# Mutational analysis of a minibinder against glycerate kinase

The target was a sequence annotated as glycerate kinase, possibly representing a single domain. Its site was an extended helical surface on which hydrophobic side chains were interspersed with polar ones.

Target sequence: MKFFGKIHDFFFPENEEVEAKDFVRFPNEADRYREIAAKLNQQLILTNRMCKDLNQRVFDLEKENQCLREMLAEVKK

The binder was an 81-residue, three-helix protein with the starting sequence: MSAKEIQKALKENQILQSEAYLLISESAENGDKEAVDASSEEFKAVTAEIVKLMFLLDKKITGSDIDIDPNDVVADWFANL

Predicted starting complex, target first:
Amino acid sequence: MKFFGKIHDFFFPENEEVEAKDFVRFPNEADRYREIAAKLNQQLILTNRMCKDLNQRVFDLEKENQCLREMLAEVKK
Amino acid sequence: MSAKEIQKALKENQILQSEAYLLISESAENGDKEAVDASSEEFKAVTAEIVKLMFLLDKKITGSDIDIDPNDVVADWFANL
């Protein structure tokens, strides 16, 4: 099974966060800049989560590889 | 690149991404459009590098032959910025 399930869905996730209609919008430049910052904060959180999950996956696979190497060494005896 | 080299590069780029975000947030509070635009381009560039590195690491872990262009991912993420 692939680490990300469907890799396409992982890199193109549907937005499940609070919908934009829940925000009170003020049509001025300061509010626009804050909206941009909020969107980029969500991207920062997403990438941090994805990196954490990948690092855990590497750790798990290295343990499995070590176990398999030990089994192969026993067979060759 | 080994998986460990990719993990190191990811960590370095995550630091750069966080620093770019903080500059965006500060510039937005100041209402400085030019600073917001410049910092957003830096954030986008670093995010593209992170996506590339994550894809490379996933290929090493799973042996995946799925061909996803990291630039398409970044373009989708920033389409309505």
């Amino acid at each position: 099974m692939k680490f990300f399930g469907k890799i396409h869905d992982f890199f193109f996730p549907e937005n499940e966060e609070v919908e934009a209609k829940d925000f009170v919008r003020f049509p001025n430049e300061a509010d626009r800049y804050r909206e941009i910052a909020a969107k980029l904060n969500q991207q920062l959180i997403l990438t941090n989560r994805m990196c954490k999950d990948l690092n855990q996956r590497v750790f798990d696979l290295e343990k499995e590889n070590q176990c398999l190497r030990e089994m192969l060494a026993e067979v060759k005896k | 690149m080994s998986a460990k080299e990719i993990q190191k590069a990811l960590k370095e780029n995550q630091i750069l991404q966080s620093e770019a975000y903080l500059l965006i947030s500060e510039s937005a509070e100041n209402g400085d459009k030019e600073a917001v635009d410049a910092s957003s381009e830096e954030f986008k560039a670093v995010t593209a590098e992170i996506v590339k590195l994550m894809f490379l690491l996933d290929k090493k872990i799973t042996g995946s032959d799925i061909d996803i262009d990291p630039n398409d991912v970044v373009a989708d993420w920033f389409a309505n910025l």

The site ran mainly from Glu29 to Glu62 of the target. All structures and binding changes described here were computed from modelled interfaces rather than measured. Each variant was built on, and compared with, the best design so far, termed the incumbent.

## p.Gly31Val

The predicted effect of p.Gly31Val on binding was an impairment. Gly31, in the loop between the binder's first two helices, had only grazed target Tyr33. The variant could not be placed reliably on the target, so no contacts were available to explain the loss. The starting design remained the incumbent.

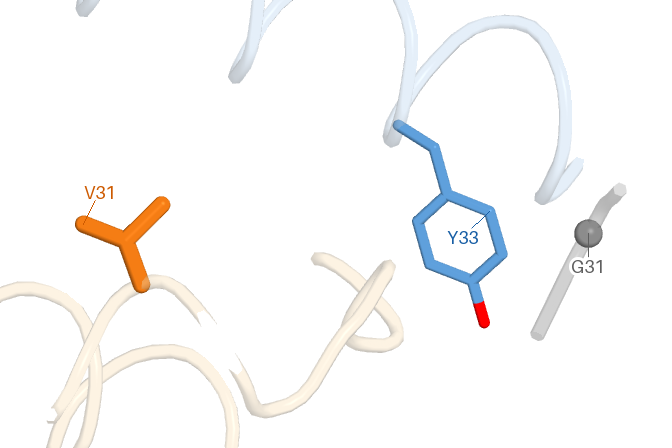
The p.Gly31Val variant overlaid on the incumbent's pose near target Tyr33, with the old residue in gray, the new in orange and the target's residues in blue. Throughout, dashed lines are the polar contacts of just the one model drawn; the description keeps to bonds found in a majority of the models.

## p.Gln7Thr

The p.Gln7Thr variant was expected to bind less avidly than the incumbent. Gln7, in binder helix 1, had hydrogen-bonded to target Asn55 and rested against Val58, whereas the variant had no dependable binding mode. Threonine, although polar, was perhaps too short to reach the same partners. Gln7 was kept.

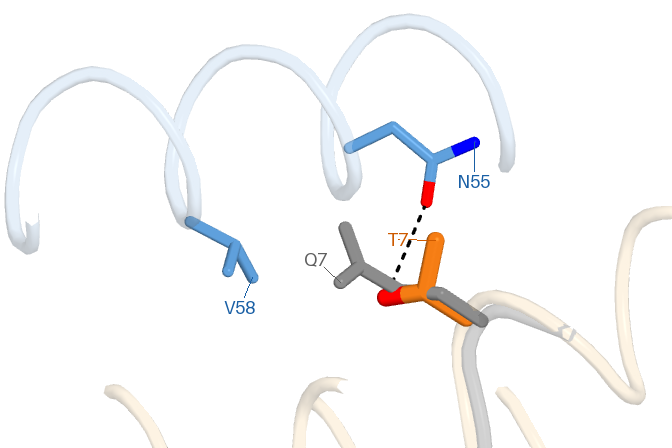
The p.Gln7Thr mutation beside target Asn55 and Val58.

## p.Leu57Asp

The p.Leu57Asp variant showed poorer predicted binding and was discarded. Leu57, in binder helix 2, had lain against target Leu54 and Val58. No convincing complex emerged with aspartate, plausibly because burying a carboxylate against aliphatic side chains strips it of water without compensation.

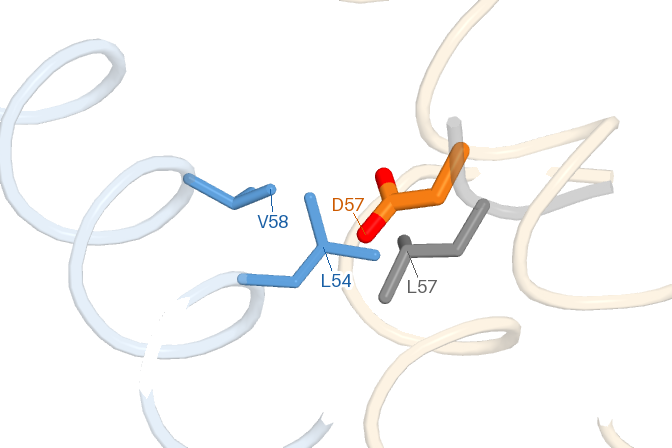
The p.Leu57Asp mutation beside target Leu54 and Val58.

## p.Gly31Lys

In silico, the affinity of p.Gly31Lys was on par with that of the incumbent. Where the loop glycine had brushed target Tyr33, lysine leaned on Ala30. The position thus accepted a long side chain, but the new contact brought no evident advantage, and the mutation was not carried forward.

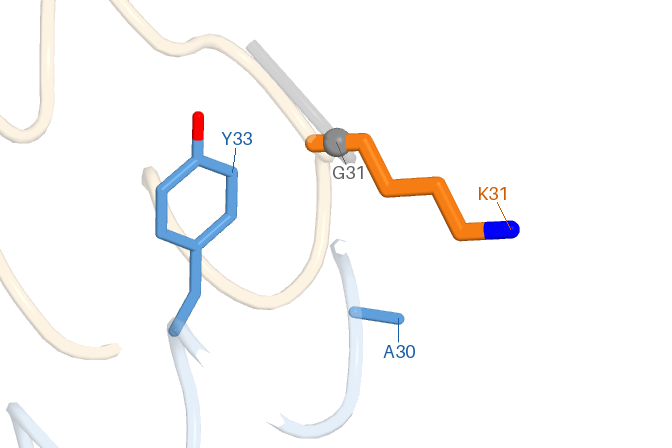
The p.Gly31Lys mutation with target Ala30 and Tyr33.

## p.Trp77Leu

Set against the incumbent, p.Trp77Leu was predicted to bind about equally well. Trp77, in binder helix 3, had hydrogen-bonded to the backbone of target Phe11 and covered Gln43, Leu46, Thr47 and Met50. Leucine touched only Gln43, to which its backbone also formed a hydrogen bond. The broad footprint of the indole therefore appeared dispensable, although Trp77 stayed in the incumbent.

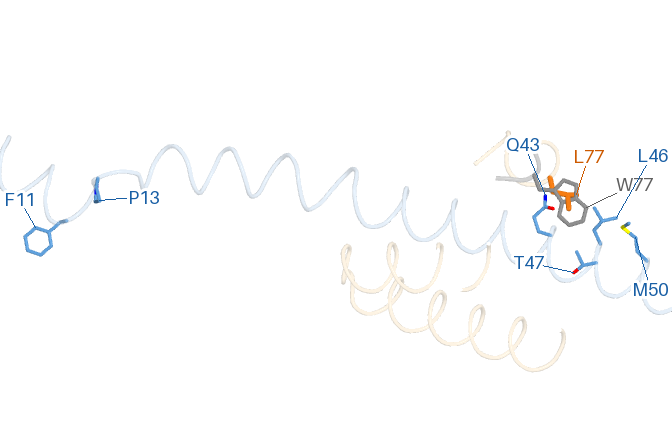
The p.Trp77Leu mutation with target Phe11, Gln43, Leu46, Thr47 and Met50.

## p.Leu10His

With p.Leu10His, modelled binding weakened. Leu10, in binder helix 1, had made only marginal contact with target Cys51, yet the variant yielded no trustworthy complex. A polar imidazole may have disturbed local packing, but so slight a contact did not establish a cause. Leucine was retained.

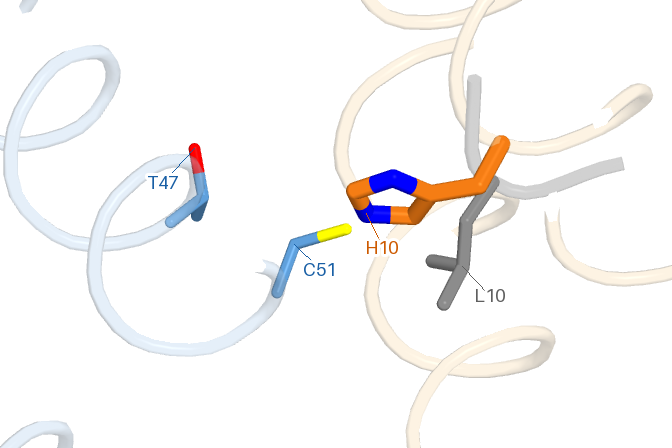
The p.Leu10His mutation near target Thr47 and Cys51.

## p.Ile24Val

The predicted effect of p.Ile24Val was a large improvement, and this variant became the incumbent. In binder helix 1, valine sat against target Ala37 and Leu40 just as isoleucine had, while binder Gln17 gained packing against target Thr47. Valine keeps the branched, hydrophobic character with one carbon fewer, which may have let the helix settle more snugly. The contacts alone hardly accounted for the size of the gain.

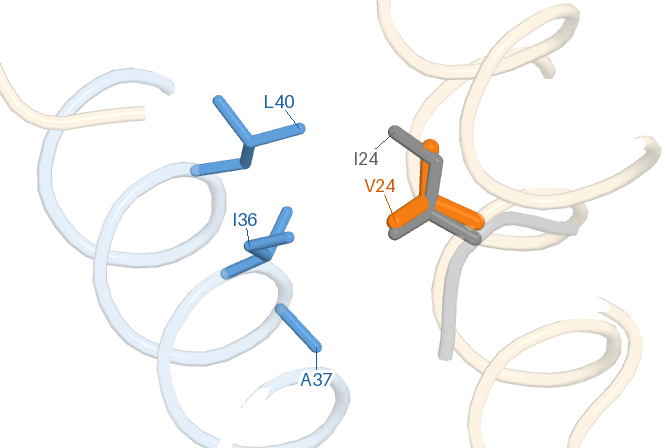
The p.Ile24Val mutation with target Ile36, Ala37 and Leu40.

## p.Gly31Val on the Val24 background

On this background, p.Gly31Val was expected to bind far less avidly than the incumbent and was rejected. The loop glycine still only skimmed target Tyr33, and valine again gave no reliable placement, leaving the decline structurally unexplained.

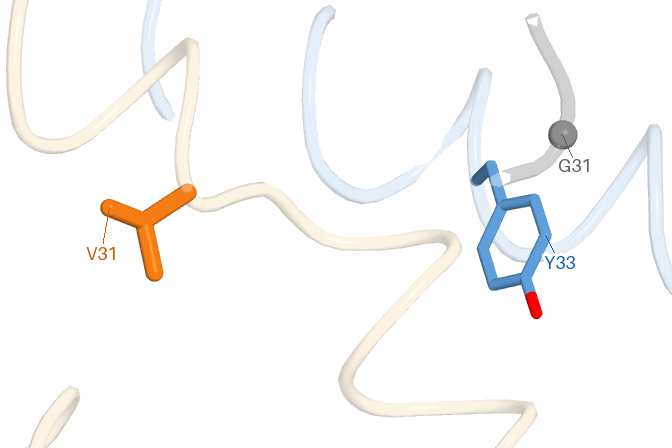
The p.Gly31Val variant overlaid on the incumbent's pose beside target Tyr33.

## p.Gln17Arg

The p.Gln17Arg variant showed much poorer computed binding. Gln17, in binder helix 1, had fitted against target Leu44 and Thr47 and hydrogen-bonded to the latter. The variant could not be positioned with confidence, suggesting that a longer, charged side chain did not suit the space occupied by the neutral amide. Gln17 was kept.

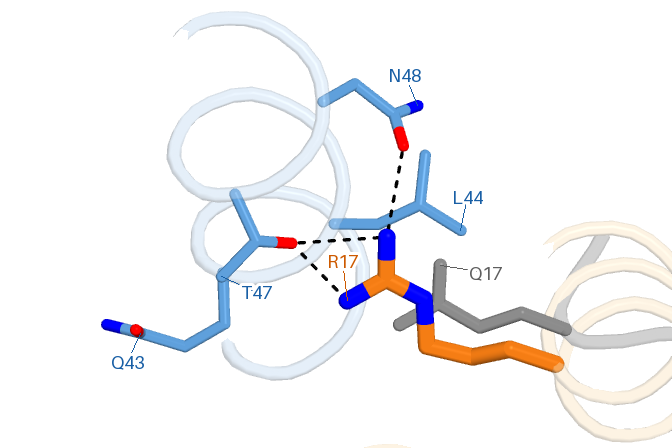
The p.Gln17Arg mutation with target Gln43, Leu44, Thr47 and Asn48.

## p.Phe43Lys

In silico, the affinity of p.Phe43Lys declined, and the incumbent stood. Phe43, in binder helix 2, had covered target Leu40, Gln43 and Leu44; lysine engaged only Leu40, adding a hydrogen bond to its backbone. Binder Gln17 and Ile50 lost packing against target Thr47, as did binder Trp77 against Gln43. New contacts from binder Phe55 and Leu81 to target Phe4 and Gln43, respectively, apparently could not make up for the aromatic ring.

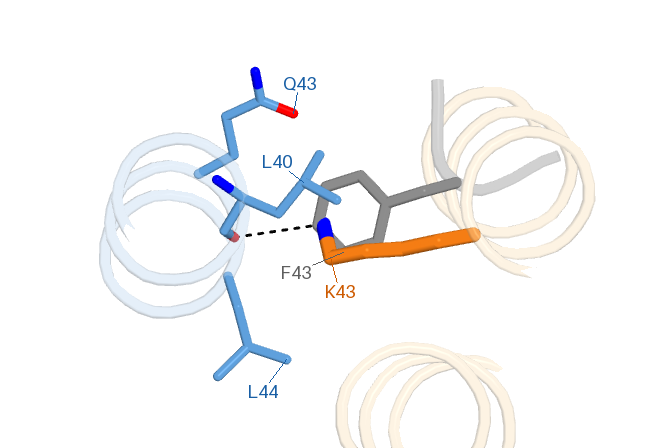
The p.Phe43Lys mutation with target Leu40, Gln43 and Leu44.

## p.Gln7Leu

Set against the incumbent, p.Gln7Leu was predicted to bind more weakly and was dropped. Leucine preserved the contact of binder helix 1 with target Asn55 and Val58, but could not reproduce the glutamine's hydrogen bond to Asn55. Together with the threonine variant, this suggested that position 7 needed both reach and a polar tip.

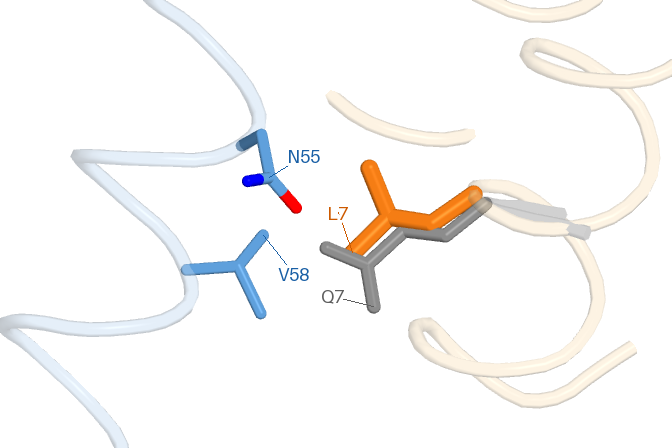
The p.Gln7Leu mutation beside target Asn55 and Val58.

## p.Leu81Ile

With p.Leu81Ile, modelled binding held roughly steady. The incumbent's C-terminal leucine had touched target Ile36, Lys39 and Leu40, and isoleucine kept all but Ile36. This terminal position seemed indifferent to the branching of its hydrophobic side chain, and Leu81 remained.

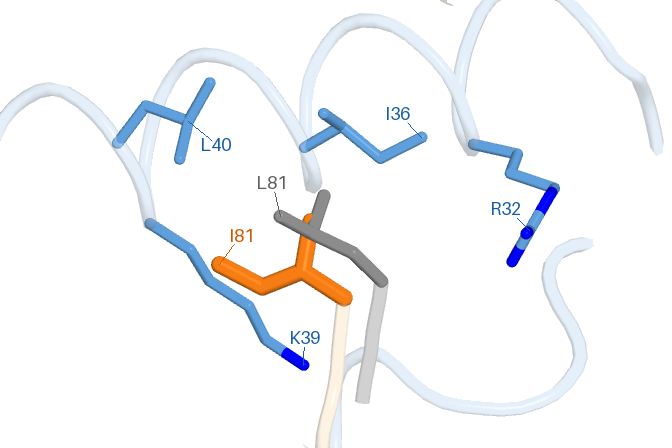
The p.Leu81Ile mutation with target Arg32, Ile36, Lys39 and Leu40.

## p.Leu57His

The predicted effect of p.Leu57His was a severe impairment, so leucine stayed. From binder helix 2, histidine still met target Leu54 and Val58. However, binder Gln7 lost its hydrogen bond to target Asn55 and its contact with Val58, and binder Ile61 parted from target Arg57. As with aspartate, a polar group seemed ill suited to this aliphatic patch, here apparently unsettling its neighbours too.

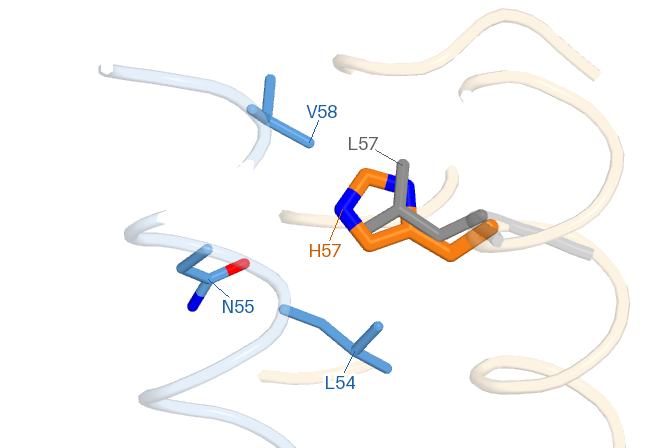
The p.Leu57His mutation with target Leu54, Asn55 and Val58.

## p.Met54Gln

The p.Met54Gln variant was expected to bind more avidly than the incumbent, which it replaced. Met54, in binder helix 2, had contacted target Phe11, Met50, Cys51 and Leu54. Glutamine gave up Phe11, kept the others and hydrogen-bonded to the backbone of target Thr47. Being similar in length to methionine, it plausibly filled much the same space while adding a polar anchor.

Other shifts may also have mattered. Binder Leu10, Ile61 and Trp77 gained packing against target Cys51, Leu54 and Thr47, respectively. Binder Gln17 lost its packing against target Thr47, and binder Phe78 withdrew from Leu40 and Gln43.

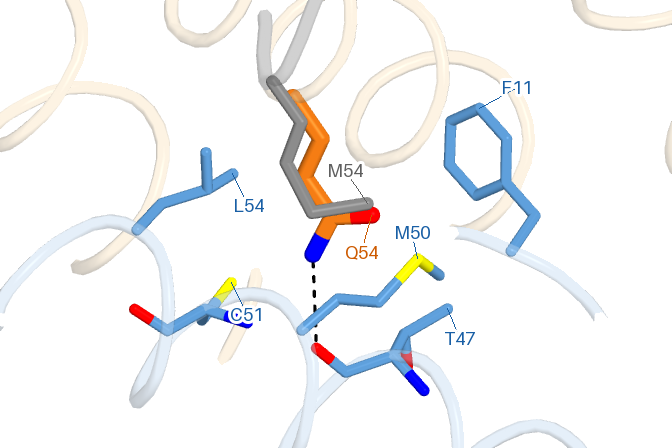
The p.Met54Gln mutation with target Phe11, Thr47, Met50, Cys51 and Leu54.

## p.Gly31Val on the Val24 and Gln54 background

Here the p.Gly31Val variant showed better predicted binding and became the incumbent. Whereas glycine had scarcely reached target Tyr33, the loop valine nestled against Glu29, Ala30 and Tyr33, probably burying more surface at this end of the site. The same mutation had been strongly unfavorable on a background differing only at position 54. Gln54 may therefore have stabilized an arrangement that accommodated valine, although the contacts did not reveal how.

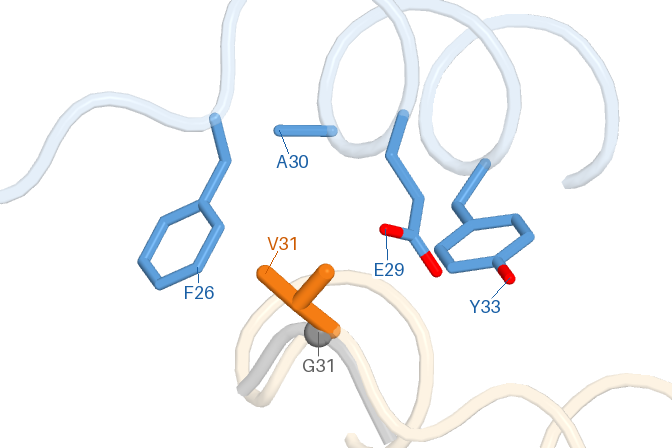
The p.Gly31Val mutation with target Phe26, Glu29, Ala30 and Tyr33.

## p.Asp32Ile

In silico, the affinity of p.Asp32Ile declined sharply relative to the incumbent, and it was rejected. Asp32, in the same binder loop, had made only glancing contact with target Tyr33, and the variant had no credible bound arrangement. The contacts did not explain the loss. Aspartate often supports turns and caps helices, so isoleucine may have distorted the binder itself.

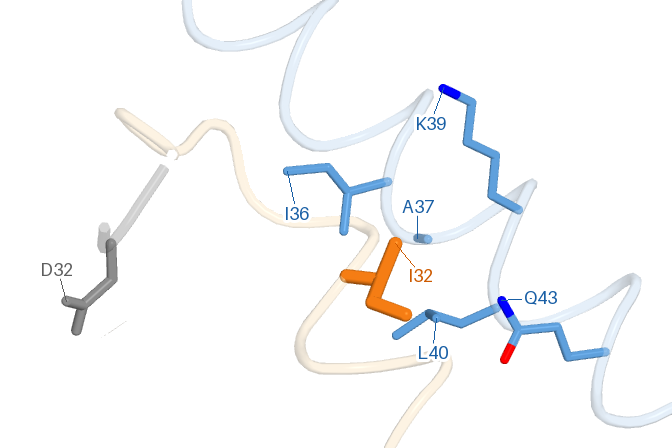
The p.Asp32Ile variant overlaid on the incumbent's pose, with target Ile36, Ala37, Lys39, Leu40 and Gln43.

## p.Ile24Val, p.Met54Gln and p.Gly31Val combined

The best design overall carried these three mutations. Its interface was modelled with confidence, and it was predicted to bind far better than the starting design.

Final sequence: MSAKEIQKALKENQILQSEAYLLVSESAENVDKEAVDASSEEFKAVTAEIVKLQFLLDKKITGSDIDIDPNDVVADWFANL

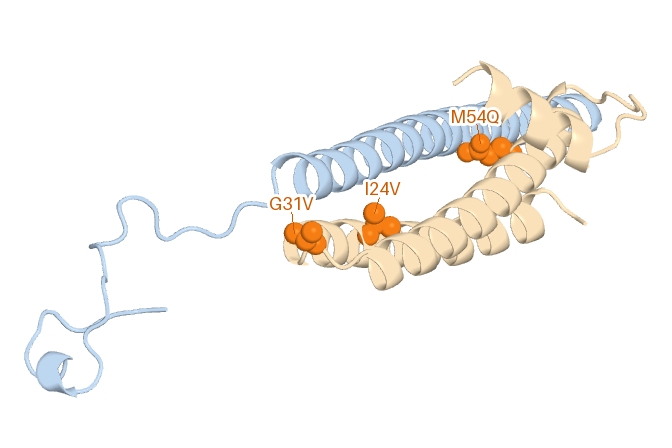
The whole final complex, with the target in pale blue, the binder in pale orange and side chains that differ from the start as orange spheres.

Along binder helix 1, the predictions favored glutamines at positions 7 and 17, hydrogen-bonded to target Asn55 and Thr47, together with leucine at 10 and a compact valine at 24 against target Ala37 and Leu40. Binder Lys4, Gln14 and Tyr21 also lined the interface but were not varied. In helix 2, the predictions favored an aromatic ring at 43 over target Leu40 and Leu44, glutamine at 54 reaching the Thr47 backbone, and leucine at 57 against target Leu54 and Val58. Valine at loop position 31 helped only once Gln54 was present, while positions 77 and 81 tolerated the aliphatic replacements tested.

The predictions disfavored polar or charged replacements at binder positions 10, 43 and 57, a shorter or nonpolar side chain at 7, arginine at 17, and isoleucine in place of the loop aspartate at 32.